# A minibinder interface with ThiS

The target is thiamine biosynthesis protein ThiS from Chloroflexota.

Target sequence: MKISEVEMDLMSVFVNGKKIELVSGVSLLEYLESNDLMNQTAFAVALNQEIIQRDNYGLKILAEGDRVEIVKAIGGG

Starting binder sequence: SEAEEAAELAKLSAERLQRLMRVVEKFVAGQKKKGKSKDIRRDIRNFQKQYKVLQGHLVAAKKRLAAAAQ

Predicted complex (target, then binder):
Amino acid sequence: MKISEVEMDLMSVFVNGKKIELVSGVSLLEYLESNDLMNQTAFAVALNQEIIQRDNYGLKILAEGDRVEIVKAIGGG
Amino acid sequence: SEAEEAAELAKLSAERLQRLMRVVEKFVAGQKKKGKSKDIRRDIRNFQKQYKVLQGHLVAAKKRLAAAAQ
């Protein structure tokens, strides 16, 4: 298996209804961190209609066709 | 920003708004099962506020669909 074949291993996921392409094997936590979401107001995340608790974001590896829904809370305190 | 987030919500379809509302409902239900600590009550309150905001946008989105269909 060549390295170039691993680099071409992309997947499509849907985030709030928008299709995006990610490297296969990216976790939900890695996605959220790379998009600056972990530094903001509290939010709720569902993966394929299942609520994922914050402590478990790193345990969820995203896969082809996954649907992620993200909703932010109002207020900070 | 809040203004930018409100503008984005105003653009969402009724279907998208309903999906986000279901996420909030499930999250709040889960939080209620965890207990009544200060942090849990605050999250419930703040996500219930967001639910009402999404509900208002859903009403608006349905009105736009009705107006476009006549």

All structures and outcomes here come from computation, with no experimental measurement.

## Helix 3 at the edges of the site

Trial 1 mutates the binder's leucine 54 to valine, and there is reason to expect much weaker binding than with the starting design, the first parent. Leu54, on helix 3, only grazes target Val71, yet the variant cannot be placed reliably on the target. So light a contact does not explain the loss, though valine's poorer fit to helices may contribute.

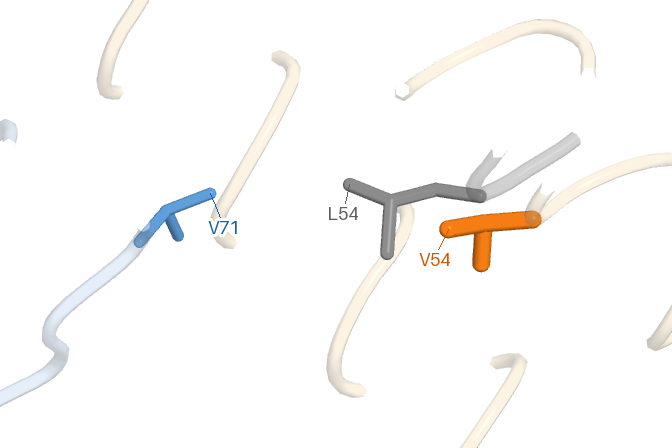
Leucine 54 to valine near target Val71, overlaid on the parent's pose, with the old side chain gray, the new one orange and target residues blue. Only one of the repeated predictions is pictured each time, with dashes for its possible hydrogen bonds; the text goes by what most predictions agree on, which may be fewer bonds.

Trial 2 changes arginine 42 to glutamate. The short version: likely far worse binding. Binder Arg42, also on helix 3, brushes the target's last residue, Gly77, while the variant has no dependable bound position. A negative charge may be unwelcome near the target's terminal carboxylate, but the contacts do not establish this.

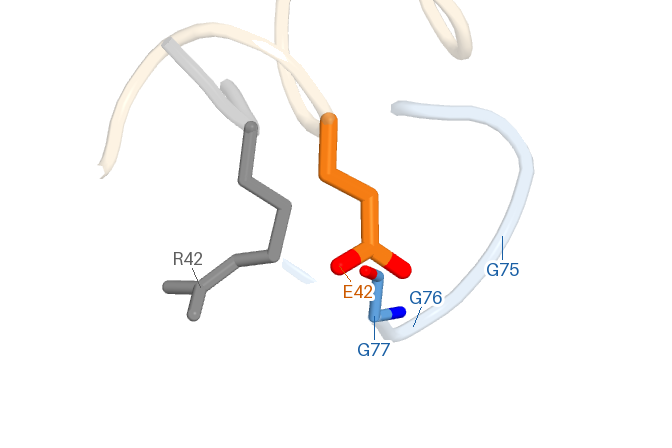
Arginine 42 to glutamate, overlaid on the parent's pose beside target Gly75, Gly76 and Gly77.

## The patch around target Val71 and Ala44

Trial 3 combines leucine 20 to tyrosine with arginine 45 to serine. With both in place, the target is predicted to be engaged far less well than by the parent. Binder Leu20, on helix 2, rests against target Val71, whereas Arg45, on helix 3, makes no lasting contact. No convincing complex emerges for the variant. A bulky ring with a polar tip may fit poorly against Val71, but the two mutations cannot be judged separately.

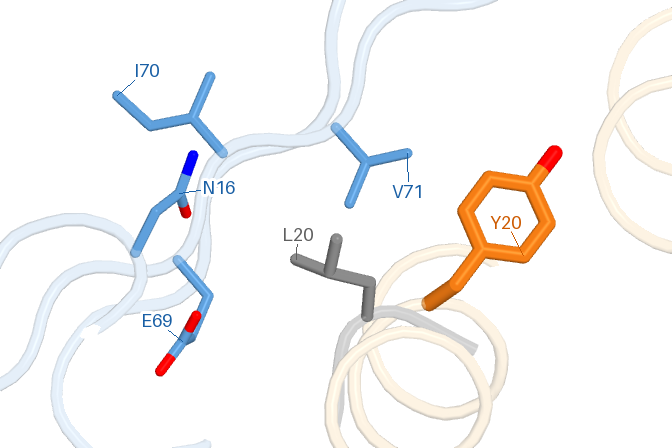
Leucine 20 to tyrosine, overlaid on the parent's pose near target Asn16, Glu69, Ile70 and Val71.

In trial 4, after phenylalanine 27 to tyrosine, the binder is expected to hold the target much more loosely than the parent does. Phe27, on helix 2, lies against target Ala44 and Ile51, and the variant loses any reliable placement. Tyrosine adds only a hydroxyl, which may lack room or a hydrogen-bond partner on this nonpolar surface.

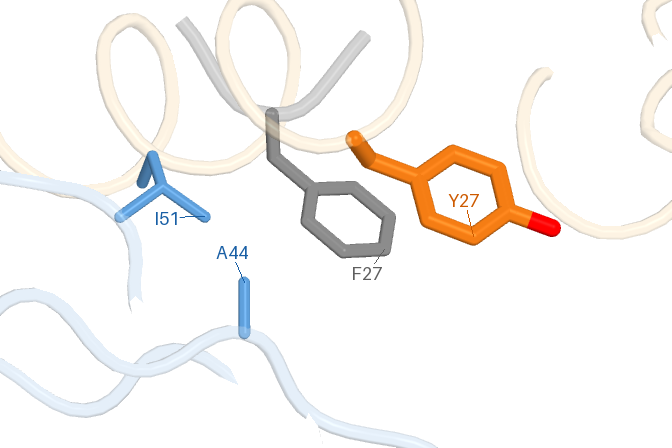
Phenylalanine 27 to tyrosine, overlaid on the parent's pose with target Ala44 and Ile51.

Trial 5 takes phenylalanine 47 to methionine, which can be expected to weaken binding greatly. From helix 3, Phe47 spans target Ala42, Phe43, Ala44, Lys72 and Ala73. The variant is modelled in a different pose, with Met47 against target Leu10, Leu22 and Val23. This suggests that a broad, rigid ring anchors the binder in a way a flexible chain cannot.

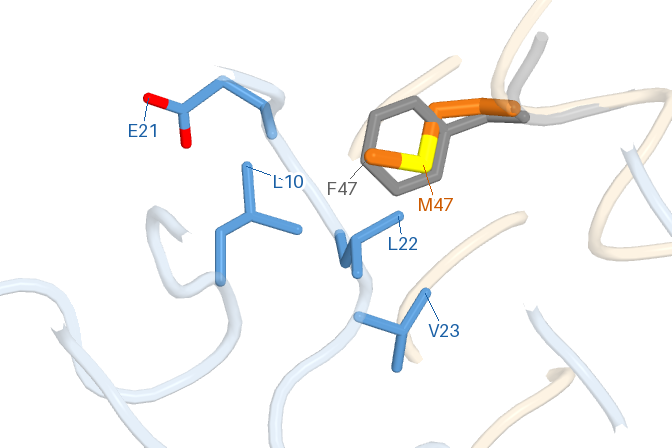
Phenylalanine 47 to methionine, with the parent overlaid on the new pose near target Leu10, Glu21, Leu22 and Val23.

Trial 6 changes leucine 20 to methionine. In short, predicted binding improves, and this variant becomes the parent. Both side chains press on target Val71, and the gain comes despite the loss of a backbone hydrogen bond between binder Asn46 and target Ile74. Methionine's flexibility may allow a closer nonpolar fit, although the contacts alone do not show why it does better.

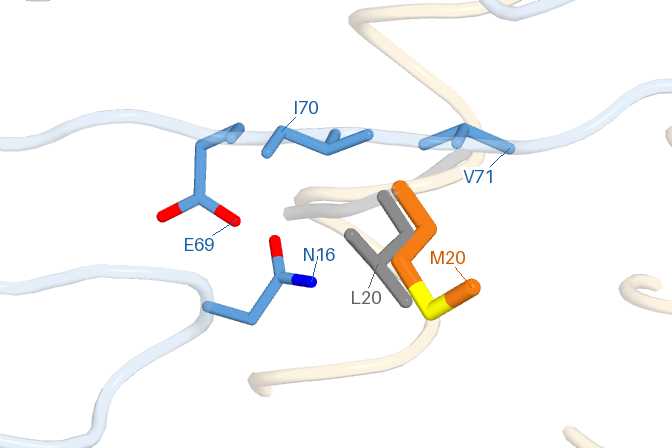
Leucine 20 to methionine beside target Asn16, Glu69, Ile70 and Val71.

Trial 7 pairs leucine 12 to serine with phenylalanine 27 to tyrosine. With these in place, modelled engagement of the target is far worse than the parent's. Binder Leu12 sits in a loop without a steady target contact, while Phe27 covers target Ala44 and Ile51. The variant finds no trustworthy pose. Tyrosine is the likelier cause, given its effect alone in trial 4, but the serine may also contribute.

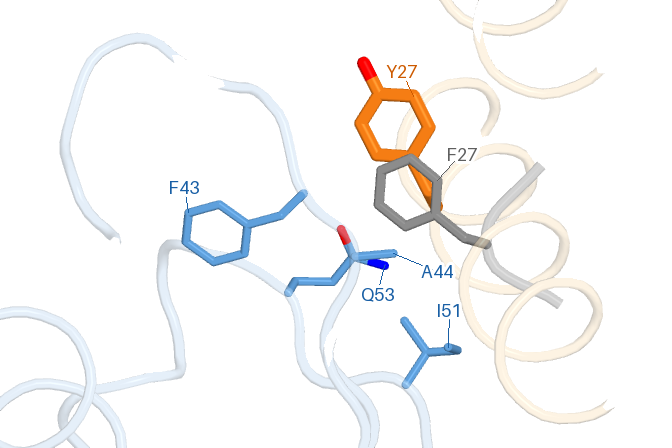
Phenylalanine 27 to tyrosine, overlaid on the parent's pose with target Phe43, Ala44, Ile51 and Gln53.

## The target's Glu69 to Lys72 strand and nearby loops

In trial 8, after asparagine 46 to valine, the binder is predicted to hold on about as tightly as the parent, which is kept. On helix 3, Asn46 leans on target Ile74, and Val46 meets neighboring Ala73 instead. One modest contact appears to stand in for another.

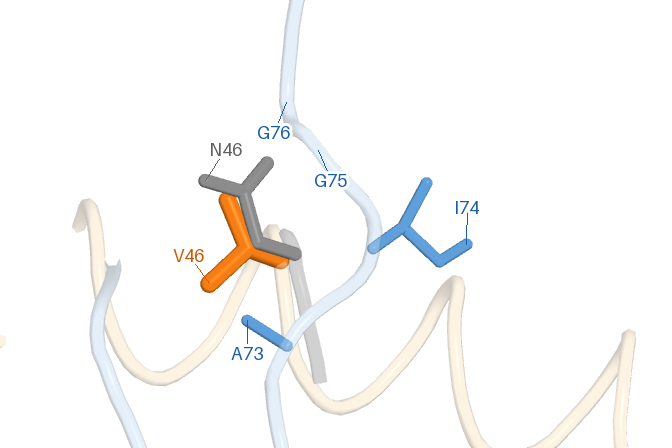
Asparagine 46 to valine near target Ala73, Ile74, Gly75 and Gly76.

Trial 9 brings together arginine 16 to threonine and phenylalanine 47 to tryptophan. There is reason to expect stronger binding, and both mutations join Met20 in the new parent. On helix 2, binder Arg16 touches target Asn16, hydrogen-bonds to its backbone and forms a salt bridge with target Glu69. Thr16 gives up those polar links and sits against target Asn16 and Gly17.

Trp47 keeps the contacts with target Phe43, Ala44, Lys72 and Ala73, and trades Ala42 for Val71. Elsewhere, binder Met20 reaches target Asn16, and binder Arg19 settles against target Glu69, close to the like charge of target Arg67. Binder Lys34 loses its hydrogen bond to target Gln53. The larger ring plausibly covers the nonpolar patch better, but neither mutation can be credited alone.

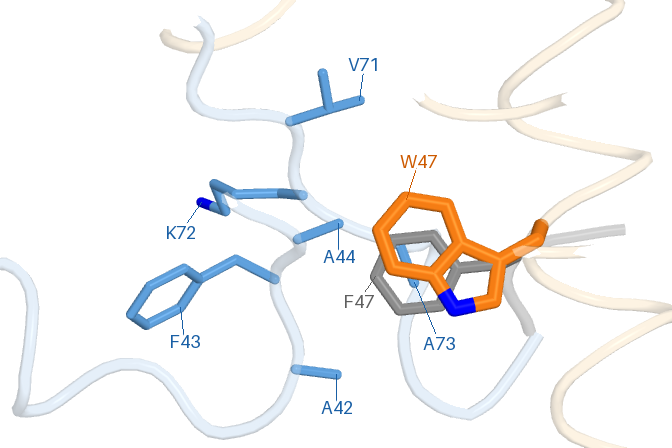
Phenylalanine 47 to tryptophan among target Ala42, Phe43, Ala44, Val71, Lys72 and Ala73.

Trial 10 changes tryptophan 47 to isoleucine. The brief answer is that binding is likely to be far worse. Trp47 bridges the target strands carrying Ala44 and Val71, and with isoleucine the binder has no well-defined position. Taken with the methionine variant, this suggests that hydrophobicity is not enough here without a broad aromatic face.

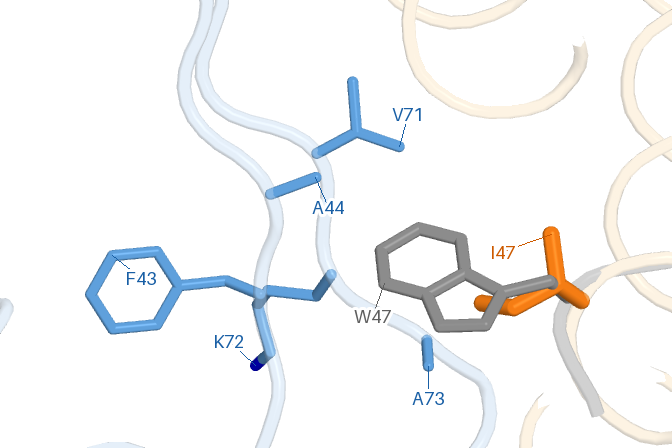
Tryptophan 47 to isoleucine, overlaid on the parent's pose with target Phe43, Ala44, Val71, Lys72 and Ala73.

Trial 11 combines leucine 12 to glutamine with arginine 19 to glutamine. With this pair in place, the target is expected to be engaged much more poorly than by the parent. In this parent, Leu12 just skims target Asn16, and Arg19, on helix 2, lies against target Glu69 near Arg67. Although a possible repulsion is removed, the variant cannot be positioned with confidence. Arg19 may gain more from Glu69 than it loses to Arg67, or Leu12 may support the binder's fold.

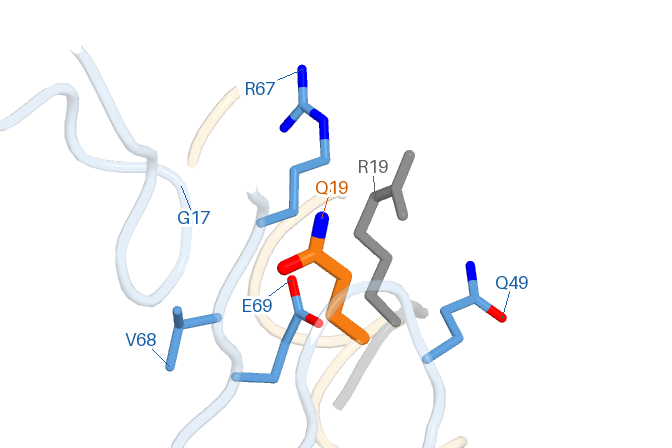
Arginine 19 to glutamine, overlaid on the parent's pose near target Gly17, Gln49, Arg67 and Glu69.

## The flanks at target Ile51, Ile74 and Asn16

In trial 12, after phenylalanine 27 to histidine, the binder's computed grip is about as tight as the parent's, and the mutation is not kept. His27 stays on target Ala44 but loses the contact Phe27 makes with Ile51. In this parent, a smaller and more polar ring seems sufficient.

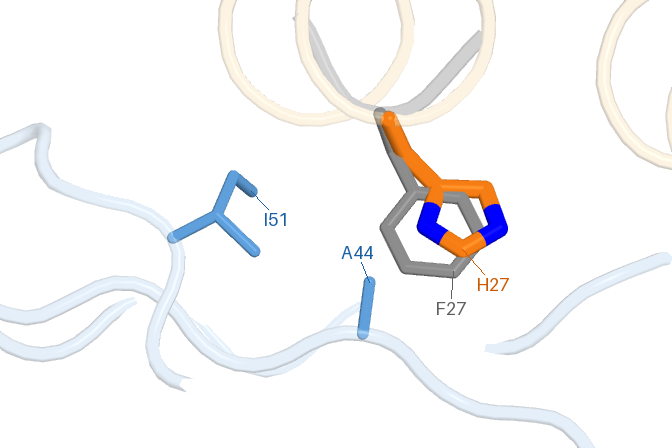
Phenylalanine 27 to histidine beside target Ala44 and Ile51.

Trial 13 makes two mutations, threonine 16 to glutamine and glutamine 50 to lysine. Binding is expected to be neither stronger nor weaker, so the parent stays. Binder Gln16 keeps the contacts with target Asn16 and Gly17, adding hydrogen bonds to the Gly17 backbone and Glu69. On helix 3, Lys50 retains Gln50's hydrogen bond to the target Lys72 backbone and its contact with Ile74, while its other packing shifts from Lys72 to Val71.

Binder Arg19 gains a salt bridge with target Glu69 and a contact with Gln49. However, binder Met20 leaves target Asn16 and Glu69, and binder Asn46 leaves target Ile74. The new polar bonds may simply offset the lost packing.

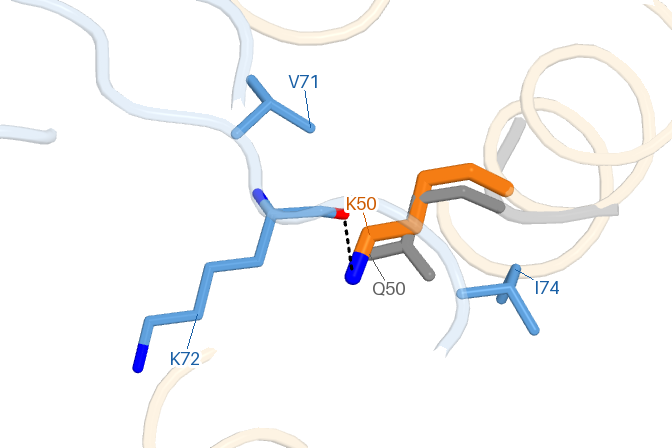
Glutamine 50 to lysine beside target Val71, Lys72 and Ile74.

Trial 14 takes glutamine 50 to isoleucine. Put briefly, the prediction is far worse binding. Binder Gln50 lies along target Lys72 and Ile74 and hydrogen-bonds to the Lys72 backbone, whereas the variant yields no credible pose. Glutamine and lysine both have long side chains that donate hydrogen bonds. Isoleucine lacks that reach and polar tip, which probably accounts for the difference.

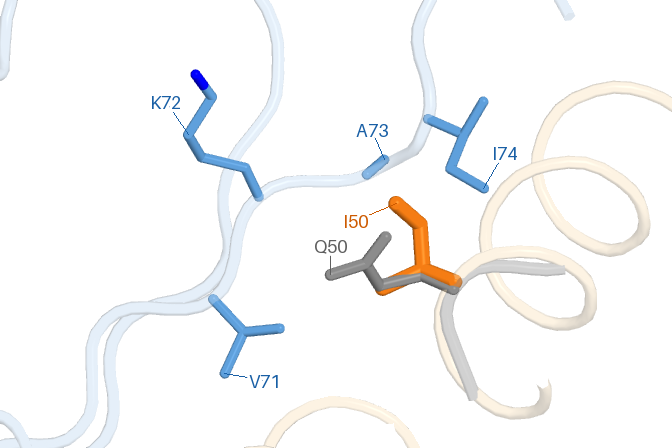
Glutamine 50 to isoleucine, overlaid on the parent's pose with target Val71, Lys72, Ala73 and Ile74.

In trial 15, with asparagine 46 to serine in place, the target is modelled as engaged about as well as by the parent, which is retained. Ser46 replaces packing against target Ile74 with a hydrogen bond to its backbone. Binder Glu5 also gains a salt bridge with target Lys72, and binder Arg19 touches target Arg67. As with valine earlier, position 46 appears to accept different ways of meeting this loop.

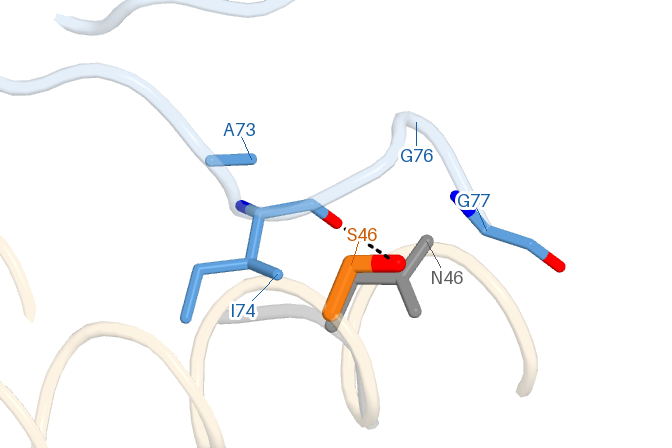
Asparagine 46 to serine near target Ala73, Ile74, Gly76 and Gly77.

In trial 16, after threonine 16 to asparagine, the binder is predicted to hold the target more loosely than the parent does. Binder Thr16 sits against target Asn16 and Gly17, but its replacement scarcely reaches them, and binder Met20 loses contact with target Glu69. Arginine, threonine and glutamine all maintain packing on this loop, so close contact may matter more than polarity alone.

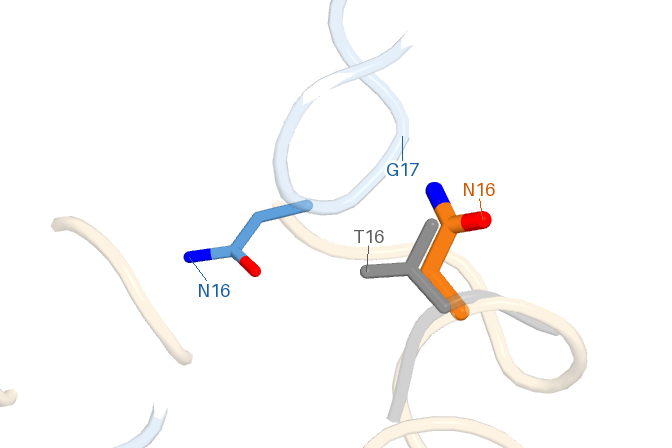
Binder threonine 16 to asparagine beside target Asn16 and Gly17.

Trial 17 changes phenylalanine 27 to tryptophan. There is reason to expect about the same binding, and the parent is kept. Trp27 covers target Ala44 and Ile51 as Phe27 does. Binder Arg19 adds contacts with target Gln49 and Arg67 and a salt bridge with Glu69, without evident benefit. Since histidine and tryptophan are both tolerated, neither polarity nor size alone explains tyrosine's result. The position of its hydroxyl may matter, or its having been tried only in earlier parents.

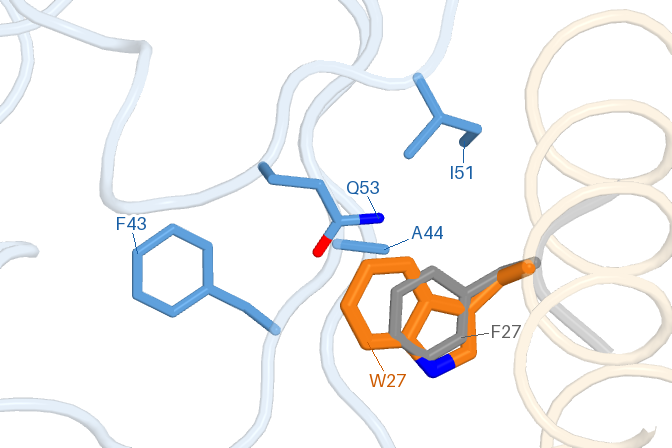
Phenylalanine 27 to tryptophan near target Phe43, Ala44, Ile51 and Gln53.

## The interface as a whole

The best design is the variant from trial 9, which carries leucine 20 to methionine, arginine 16 to threonine and phenylalanine 47 to tryptophan. It is predicted to bind far better than the starting design, and its interface is modelled with confidence.

Final binder sequence: SEAEEAAELAKLSAETLQRMMRVVEKFVAGQKKKGKSKDIRRDIRNWQKQYKVLQGHLVAAKKRLAAAAQ

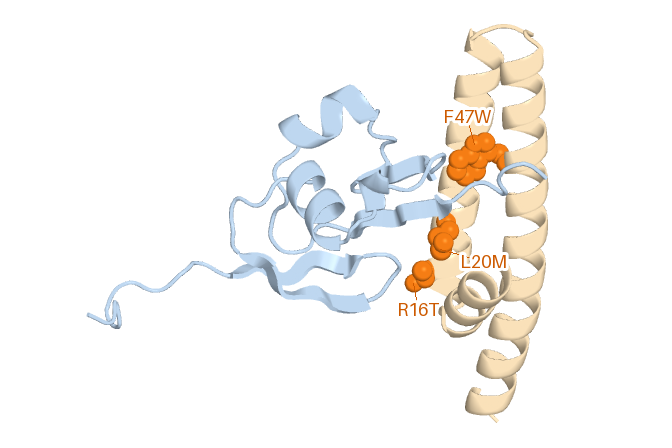
The final complex, with the target pale blue, the binder pale orange and the side chains that differ from the start as orange spheres.

The predictions favor a binder that covers the nonpolar surface around target Ala44 and Val71. Binder position 47 calls for a broad aromatic side chain, tryptophan in the best design, and position 20 for a flexible nonpolar one, with methionine ahead of leucine. Position 27 accepts phenylalanine, histidine or tryptophan. Binder Val23 and Val24 add packing on target Val71, though neither is varied here.

Around this core, the predictions favor a long hydrogen-bond donor at binder position 50, facing the target Lys72 backbone, and a side chain at position 16 that stays against the target's Asn16 loop. Position 46 is more permissive, taking asparagine, valine or serine.

They disfavor methionine or isoleucine at binder position 47, isoleucine at 50, asparagine at 16 and tyrosine at 27. Tyrosine at 20 and replacements of Leu12, Arg19 or Arg45 are suspect, but are seen only in paired mutations. Glutamate at 42 and valine at 54 are also best avoided: both sharply weaken predicted binding, even though the residues they replace hardly meet the target.